User: The target is a CsoR family transcriptional regulator from Pseudidiomarina.

Target sequence: MLMVSLPLELNMKHTVTPHSDILKTNLKQRLARIEGQVRGLQRLIENDTYCDDVLTQIASVQSALNGVAKKLLSQHMQTCVKQRLLAGDDAVLTELDTTIERLLKR

Starting minibinder sequence: SDLLELLGELVGIIVEAALQKSKGDSPEVRERKAFEAAMKQIKFWAKNGFLDNPEEYKELEELAKKFIEEQRKAQ

The two are predicted to dock like this:
Amino acid sequence: MLMVSLPLELNMKHTVTPHSDILKTNLKQRLARIEGQVRGLQRLIENDTYCDDVLTQIASVQSALNGVAKKLLSQHMQTCVKQRLLAGDDAVLTELDTTIERLLKR
Amino acid sequence: SDLLELLGELVGIIVEAALQKSKGDSPEVRERKAFEAAMKQIKFWAKNGFLDNPEEYKELEELAKKFIEEQRKAQ
């Protein structure tokens, strides 16, 4: 076996398909807002803000991140998952169930 | 819940894929295969703790039937 340097992970589990520029822009904008919320949390901690108020803001950040994850998963399902199911590759459902369990279940 | 909404979306994708894969079959067989494919996954979710209660199972089952009906109407 020859050592393969690049690109090692490109075709491991599925065909890499770039997201549309519109989706990328939307997700980056959502993440930028979340980054600002996290910086706001730093200020709340620095200012000795009441613990319950800080925890409420943490929950807001978590909710915003879940929104990003949901949007990504929905796009992934409509594109990659759908195509693999059409090709008879039902293993994609097991992979997706594992991802959903990690991301959304407790 | 966000999880139930995602699972419902996935049910629709499973139904759509099964119907497309079975385009050579009679309408009755195509719909049966699509429903069976959806129910296989819904039952897996119920058994493995993805669903919070029996009402969610029933909601996903009815959603599968609705997706099949919608595909029939859309031709």
């Amino acid at each position: 076996m020859l050592m393969v340097s690049l690109p090692l992970e490109l075709n491991m589990k599925h065909t890499v398909t770039p997201h549309s520029d519109i989706l990328k822009t939307n997700l980056k904008q959502r993440l930028a807002r979340i980054e600002g919320q996290v910086r706001g949390l730093q200020r709340l901690i620095e200012n000795d803000t009441y613990c319950d108020d800080v925890l409420t803001q943490i929950a807001s950040v978590q909710s915003a991140l879940n929104g990003v994850a949901k949007k990504l998963l929905s796009q992934h399902m409509q594109t990659c998952v759908k195509q693999r199911l059409l090709a008879g590759d039902d293993a994609v459902l097991t992979e997706l169930d594992t991802t959903i369990e990690r991301l959304l279940k407790r | 819940s966000d999880l139930l909404e995602l699972l419902g979306e996935l049910v629709g994708i499973i139904v759509e894929a099964a119907l497309q894969k079975s385009k050579g079959d009679s309408p009755e067989v195509r719909e049966r295969k699509a429903f069976e494919a959806a129910m296989k996954q819904i039952k897996f979710w119920a058994k493995n703790g993805f669903l919070d209660n029996p009402e969610e199972y029933k909601e996903l089952e009815e959603l599968a039937k609705k997706f099949i009906e919608e595909q029939r109407k859309a031709q």

Advisor: Every structure and binding effect discussed here is a computed prediction, not a measurement.

User: Assume Leu3→Ala + Ala17→Val + Phe50→Arg + Glu56→Gln are introduced into the binder. Is binding predicted to drop?

Advisor: No, it's predicted to rise, and this design becomes the parent. In the binder's loop, Phe50 lies against the target's Asp97, Ile100, Glu101 and Lys105, whereas Arg50 forms salt bridges with the two acids. On helix 1, Ala3 rests on target Leu104, and Val17 keeps alanine's contacts with target Leu85 and Leu86. Gln56 makes no steady contact, and binder Gln41 loses its hydrogen bond to target Asp97. Charge pairing plausibly helps, but no edit is tested alone.

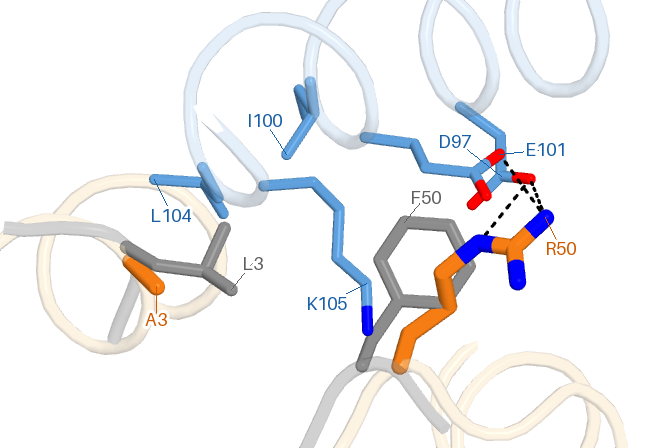
Phe50→Arg and Leu3→Ala near target Asp97, Glu101 and Leu104, with old side chains gray, new ones orange and target residues blue. In every panel, a dashed line is a polar contact in that particular model; the discussion ignores those that don't recur across predictions.

User: Label Ile13→Val + Leu63→Ala as a predicted gain, loss or neutral change.

Advisor: Neutral, so the parent stays. Ile13, on helix 1, sits against the target's Met77, Gln78 and Lys82. The shorter valine gives up Gln78, apparently at little cost. Position 63, on helix 3, is off the interface.

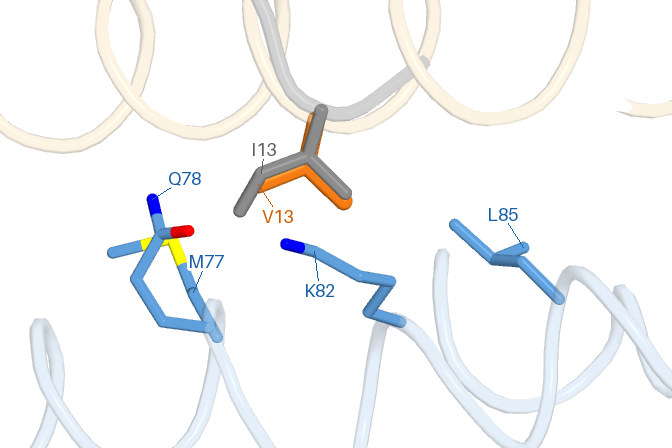
Ile13→Val beside target Met77, Gln78 and Lys82.

User: Is it correct that Glu16→Tyr + Val17→Trp is predicted to outperform the parent?

Advisor: No, it's predicted to underperform by a wide margin. Tyrosine cannot replace Glu16's salt bridge to target Lys82, and tryptophan may be too bulky for Val17's place against target Leu85 and Leu86. The model finds no reliable binding arrangement, so both explanations are inferences.

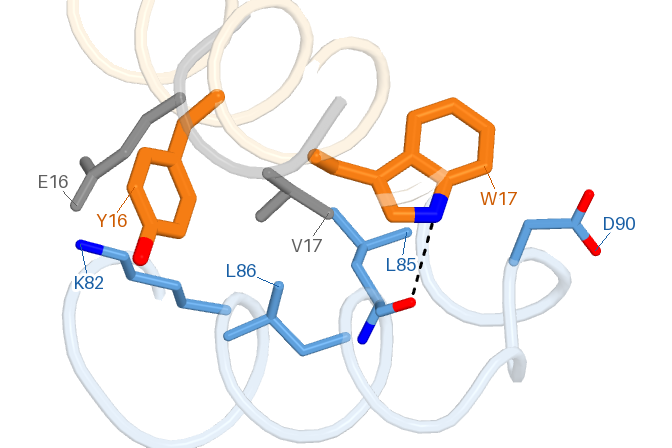
Val17→Trp and Glu16→Tyr near target Lys82, Leu85 and Leu86.

User: Sort Glu9→Lys + Glu16→Tyr + Lys21→Glu + Arg50→Tyr by predicted binding: stronger, weaker or no change.

Advisor: Much weaker in the prediction, with no dependable placement on the target. In the parent, Glu9 hydrogen-bonds to target Ser74 and Gln78, Glu16 and Arg50 form salt bridges, and Lys21 only grazes the target near Leu86. Disturbing so many polar pairings could explain the result, but no single edit can be blamed.

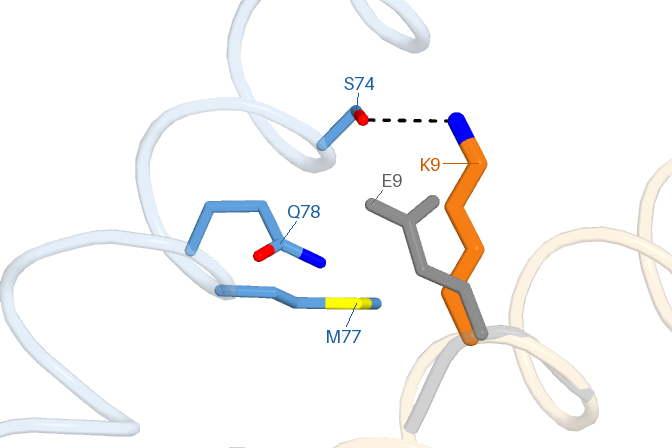
Glu9→Lys beside target Ser74, Met77 and Gln78.

User: Suppose helix 1 takes Leu7→Arg + Gly8→Leu. Is binding expected to fall?

Advisor: No, it's expected to rise, and this design is the new parent. Leu7 rests on target Ile100, while Arg7 reaches the acidic Asp97 and Glu101 and forms salt bridges. Binder Leu6 takes over the contact with Ile100. Leu8 has no steady target contact, though replacing flexible glycine may stabilize the helix, so either edit could contribute.

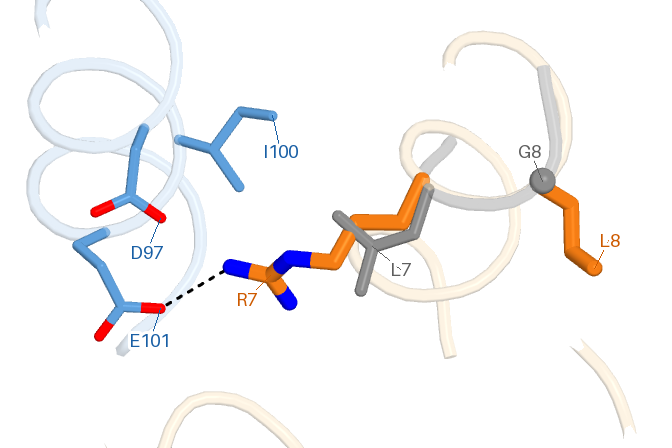
Leu7→Arg and Gly8→Leu with target Asp97, Ile100 and Glu101.

User: Is Ala3→Leu + Arg7→Gln + Ala38→Val + Arg50→Phe a gain, a loss or neutral?

Advisor: A predicted loss. Gln7 makes no steady contact, and Phe50 touches target Asp97 and Glu101 without pairing with their charges. Position 3 only brushes the target either way, and position 38 stays clear. Binder Gln41 and Trp45 gain hydrogen bonds to Asp97, but these seem not to make up for the arginines' salt bridges.

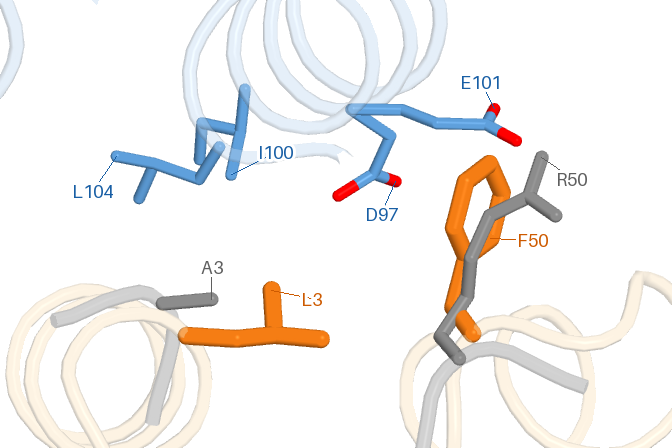
Arg50→Phe and Ala3→Leu near target Asp97, Glu101 and Leu104.

User: Would you say Asp2→Trp + Glu5→Trp beats the parent?

Advisor: No, its predicted binding is far poorer. Both acids, at the start of helix 1, form salt bridges with target Lys70. The tryptophans still touch that lysine, and Trp2 spreads onto target Asn66 and Leu103, but neither offers a negative charge. Binder Leu6 also loses part of its packing. Bulk appears a poor substitute for charge here.

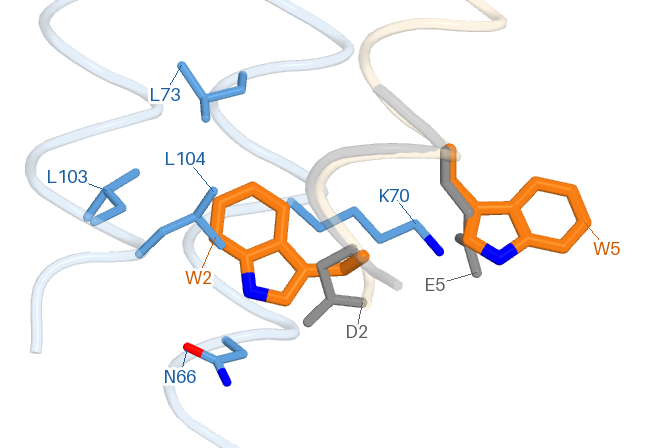
Asp2→Trp and Glu5→Trp around target Asn66, Lys70 and Leu104.

User: Where does Ile13→Val + Glu36→Asp belong: stronger, weaker or unchanged?

Advisor: Unchanged, by prediction. Val13 keeps target Lys82 but lets go of Met77 and Gln78, while binder Ile14 picks up target Leu93. Position 36, on helix 2, is outside the interface. Arg7 loses its bridge to target Asp97, so that particular pairing seems dispensable.

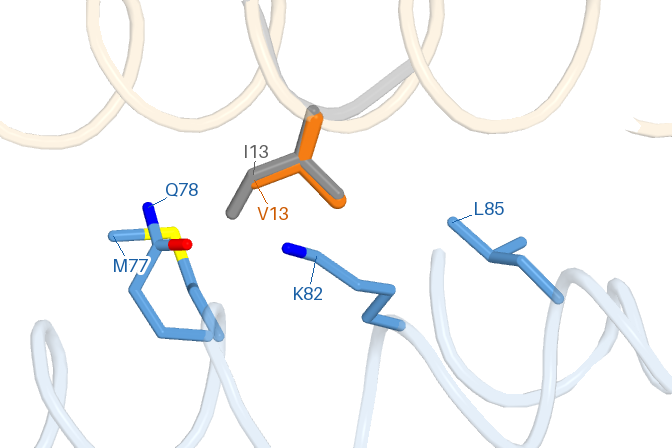
Ile13→Val near target Met77, Gln78 and Lys82.

User: With Pro54→Glu + Gln71→Tyr, is binding predicted to drop?

Advisor: No, it's predicted to stay level. Both positions are on helix 3, and neither engages the target before or after, which probably explains the tolerance.

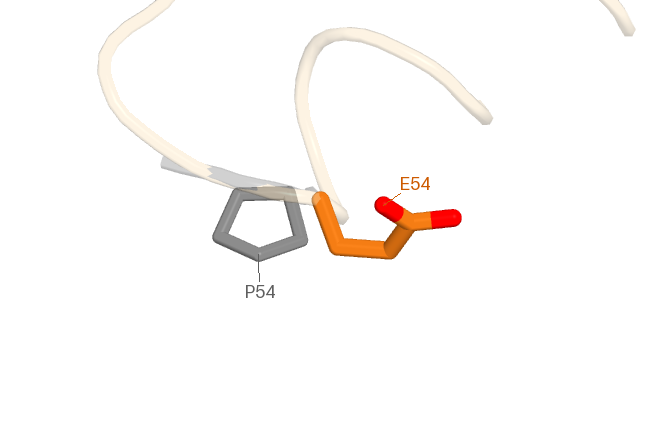
Pro54→Glu, with no target residue close enough to draw.

User: How would you label Pro27→Ala + Val29→Thr + Phe67→Met + Arg72→Lys: gain, loss or neutral?

Advisor: Neutral in the model. These residues on helices 2 and 3 have no lasting target contact, old or new. Binder Ile14 gains a contact with target Leu93, without evident benefit.

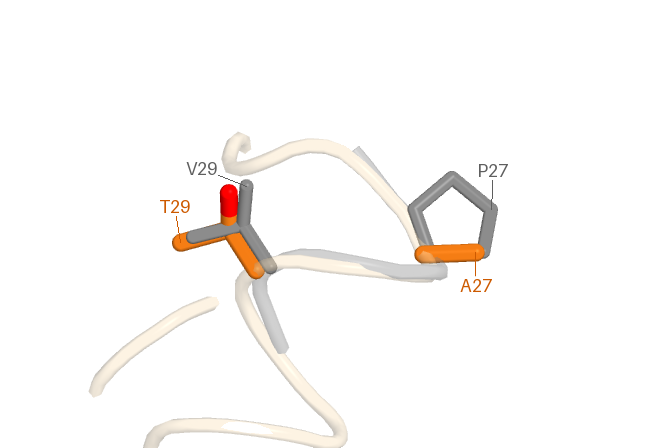
Pro27→Ala and Val29→Thr, with no target residue in drawing range.

User: Does Glu9→Asn + Leu10→Glu + Glu16→Val + Lys21→Met outperform the parent?

Advisor: No, it's predicted to fall far short. The shorter Asn9 loses the hydrogen bonds to target Ser74 and Gln78, and Val16 cannot form a salt bridge with target Lys82. Glu10 puts a charge against the target's hydrophobic Leu93 and Leu96 and loses Met77. Met21 touches target Leu86 as lysine does. The lost polar pairings are plausible causes, though none is isolated.

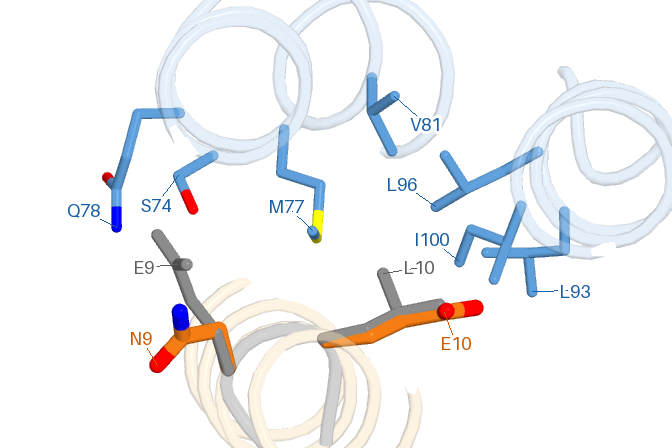
Leu10→Glu and Glu9→Asn among target Ser74, Met77, Gln78, Leu93 and Leu96.

User: Sort Asp2→Ile + Ile13→Val + Gln41→Glu + Arg50→His into stronger, weaker or no change.

Advisor: No predicted change. Ile2 trades the salt bridge to target Lys70 for packing on Asn66, Lys70 and Leu104, while binder Glu5 keeps its bridge. His50 hydrogen-bonds to target Asp97 in place of arginine's charge pairing. Val13 retains only target Lys82, and Glu41 touches target Leu93 as glutamine does. Asp2 and Arg50 may be replaceable because Glu5 and Arg7 still serve the same charged patches.

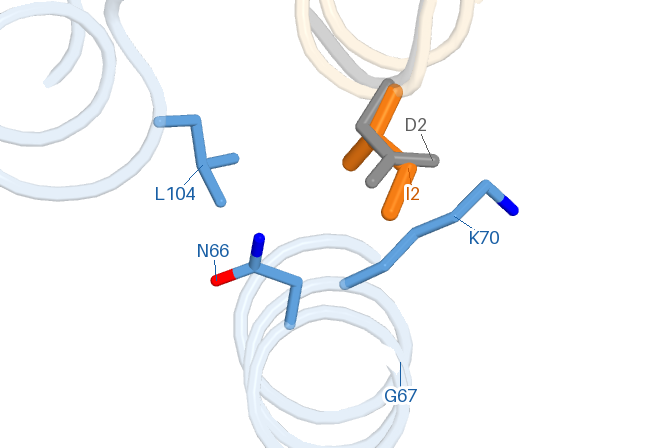
Asp2→Ile beside target Asn66, Lys70 and Leu104.

User: Assume Ile13→Val + Glu55→Gln. Does modeled binding weaken?

Advisor: No, it's predicted to hold steady. Valine again withdraws from target Met77 and Gln78 as binder Ile14 meets target Leu93, and position 55 is off the interface. Isoleucine's extra methyl group seems to matter little.

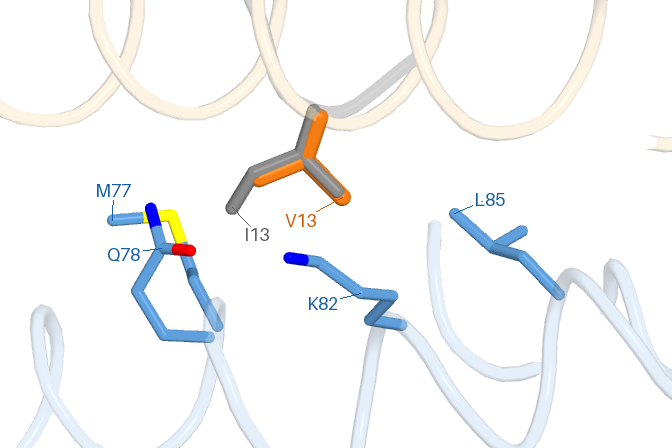
Ile13→Val with target Met77, Gln78, Lys82 and Leu85.

User: Gain, loss or neutral for Leu19→Ala + Glu55→Gln?

Advisor: Predicted neutral. Although Leu19 is on helix 1, it makes no steady target contact, and neither do Ala19 or the residues at 55. Binder Lys21 slips off target Leu86 with no apparent penalty.

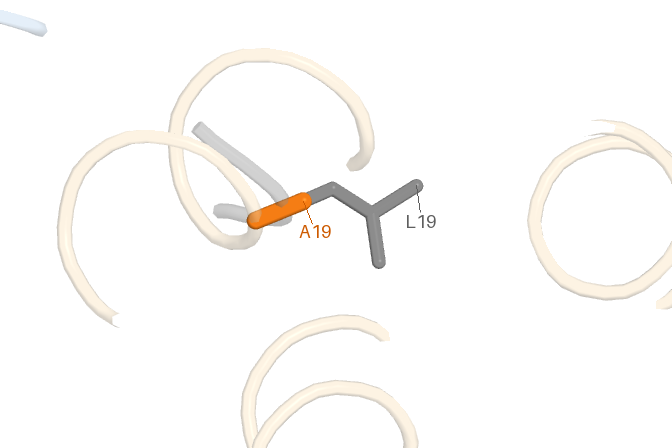
Leu19→Ala, with no target residue near enough to show.

User: Is it correct that Arg7→Val + Ile13→Asn improves on the parent?

Advisor: No, it's predicted to bind much more weakly, and its position on the target is uncertain. Valine cannot reproduce Arg7's salt bridges to target Asp97 and Glu101. Asparagine puts a polar group where Ile13 covers target Met77 and its neighbors. Either change, or both, could be responsible.

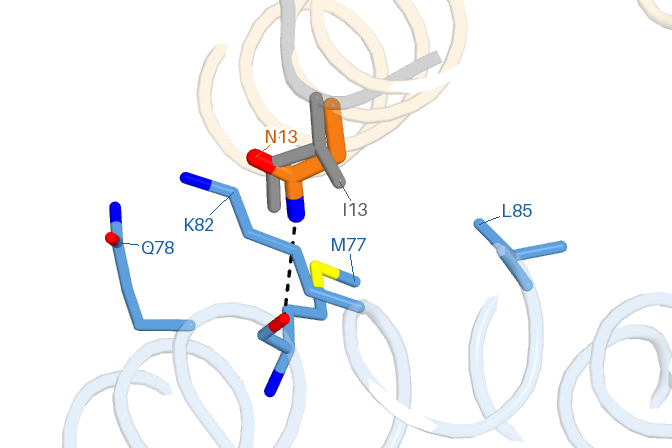
Ile13→Asn near target Met77, Gln78 and Lys82.

User: Which bin fits Asp2→Glu + Glu5→Gln + Arg7→His + Phe44→Asn: stronger, weaker or no change?

Advisor: Weaker, as modeled. Glu2 pairs with target Arg106 instead of Lys70, and Gln5 only skims Lys70, leaving it without an acidic partner. His7 loses arginine's salt bridges, and Asn44, on helix 2, gives up phenylalanine's contact with target Asp97. Both charged patches lose support, which likely outweighs the new pairing.

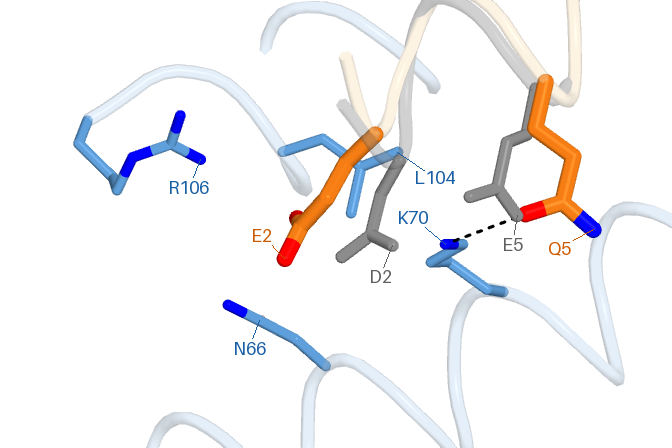
Asp2→Glu and Glu5→Gln near target Lys70, Leu104 and Arg106.

User: If Leu19→Ala + Lys58→Glu are introduced, is binding expected to drop?

Advisor: No, it's expected to stay about the same. Neither position holds the target before or after, so even the charge reversal on helix 3 seems harmless.

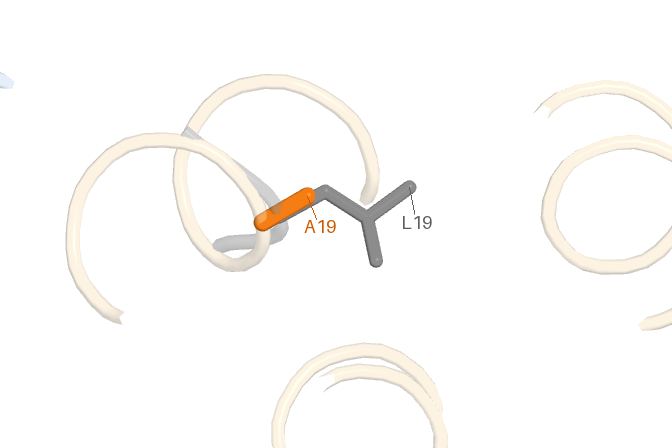
Leu19→Ala, too far from the target for any of its residues to be drawn.

User: Label Arg7→Lys + Val17→Leu as gain, loss or neutral.

Advisor: A predicted loss. Lys7 keeps the positive charge but forms neither salt bridge, merely grazing target Ile100. Arginine's longer reach and broad guanidinium group may be what suits the acidic pair. Leu17 adds target Lys82 to valine's contacts, but binder Gln20 loses target Leu86, so the larger side chain could also contribute.

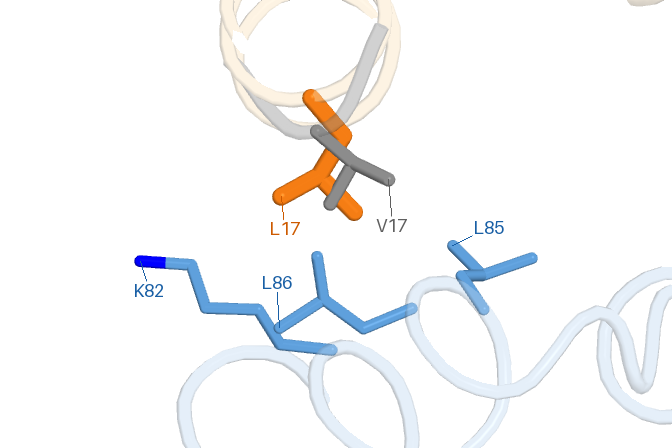
Val17→Leu against target Lys82, Leu85 and Leu86.

User: Is Leu6→Met + Leu10→Glu predicted to outperform the parent?

Advisor: No, predicted performance is on par. Met6 keeps most of leucine's contacts, trading target Ser74 for Leu104. Glu10 keeps target Leu96 but loses Met77 and Leu93, and binder Glu9 loses its hydrogen bond to target Gln78. New contacts from binder Ser1 and Ala3 to target Arg106 and Lys105 may compensate. This suggests Glu10 alone does not explain the large predicted loss in the earlier design containing it.

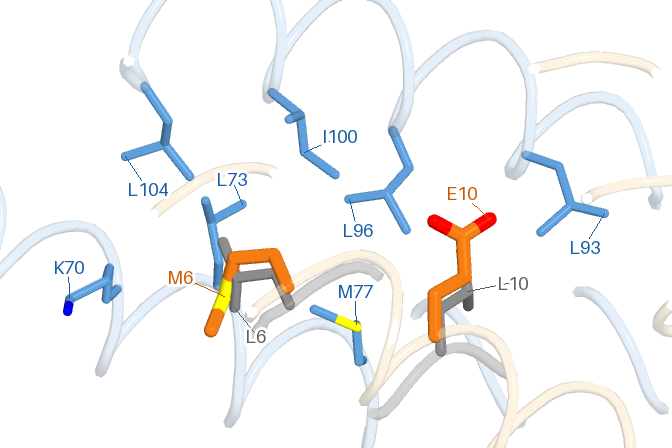
Leu6→Met and Leu10→Glu among target Leu73, Met77, Leu96 and Leu104.

User: Which design is best overall, and what does this target want?

Advisor: The best carries Leu3→Ala + Leu7→Arg + Gly8→Leu + Ala17→Val + Phe50→Arg + Glu56→Gln. It is predicted to bind far better than the start, with a confidently modeled interface.

Final sequence: SDALELRLELVGIIVEVALQKSKGDSPEVRERKAFEAAMKQIKFWAKNGRLDNPEQYKELEELAKKFIEEQRKAQ

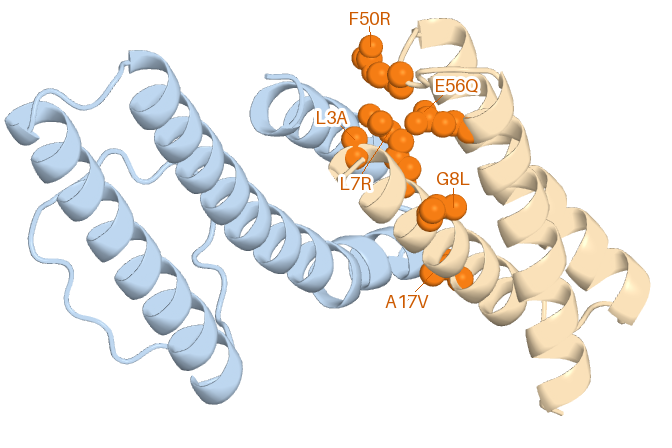
The final complex, with the target pale blue, the binder pale orange and side chains that differ from the start as orange spheres.

The predictions favor a helix 1 that combines hydrophobic packing with well-placed charges. Binder Leu6, Leu10 and Ile13 cover the target surface around Met77, and Val17 meets target Leu85 and Leu86. Medium-sized nonpolar side chains suit these sites, with valine tolerated at 13, and methionine at 6 tolerated alongside glutamate at 10.

For the target's Asp97 and Glu101, the predictions favor arginine at binder position 7, supported by arginine or histidine at 50. They also favor acids at 5 for target Lys70, at 9 for Ser74 and Gln78, and at 16 for Lys82. Asp2 appears more replaceable.

The changes to avoid are replacing Arg7, even with lysine, removing the acids at 5, 9 or 16, and placing tryptophan at 2, 5 or 17 or asparagine at 13. Each appears only in designs predicted to bind worse, though always alongside other edits. Edits confined to positions away from the interface, such as those on helix 3, leave predicted binding about the same.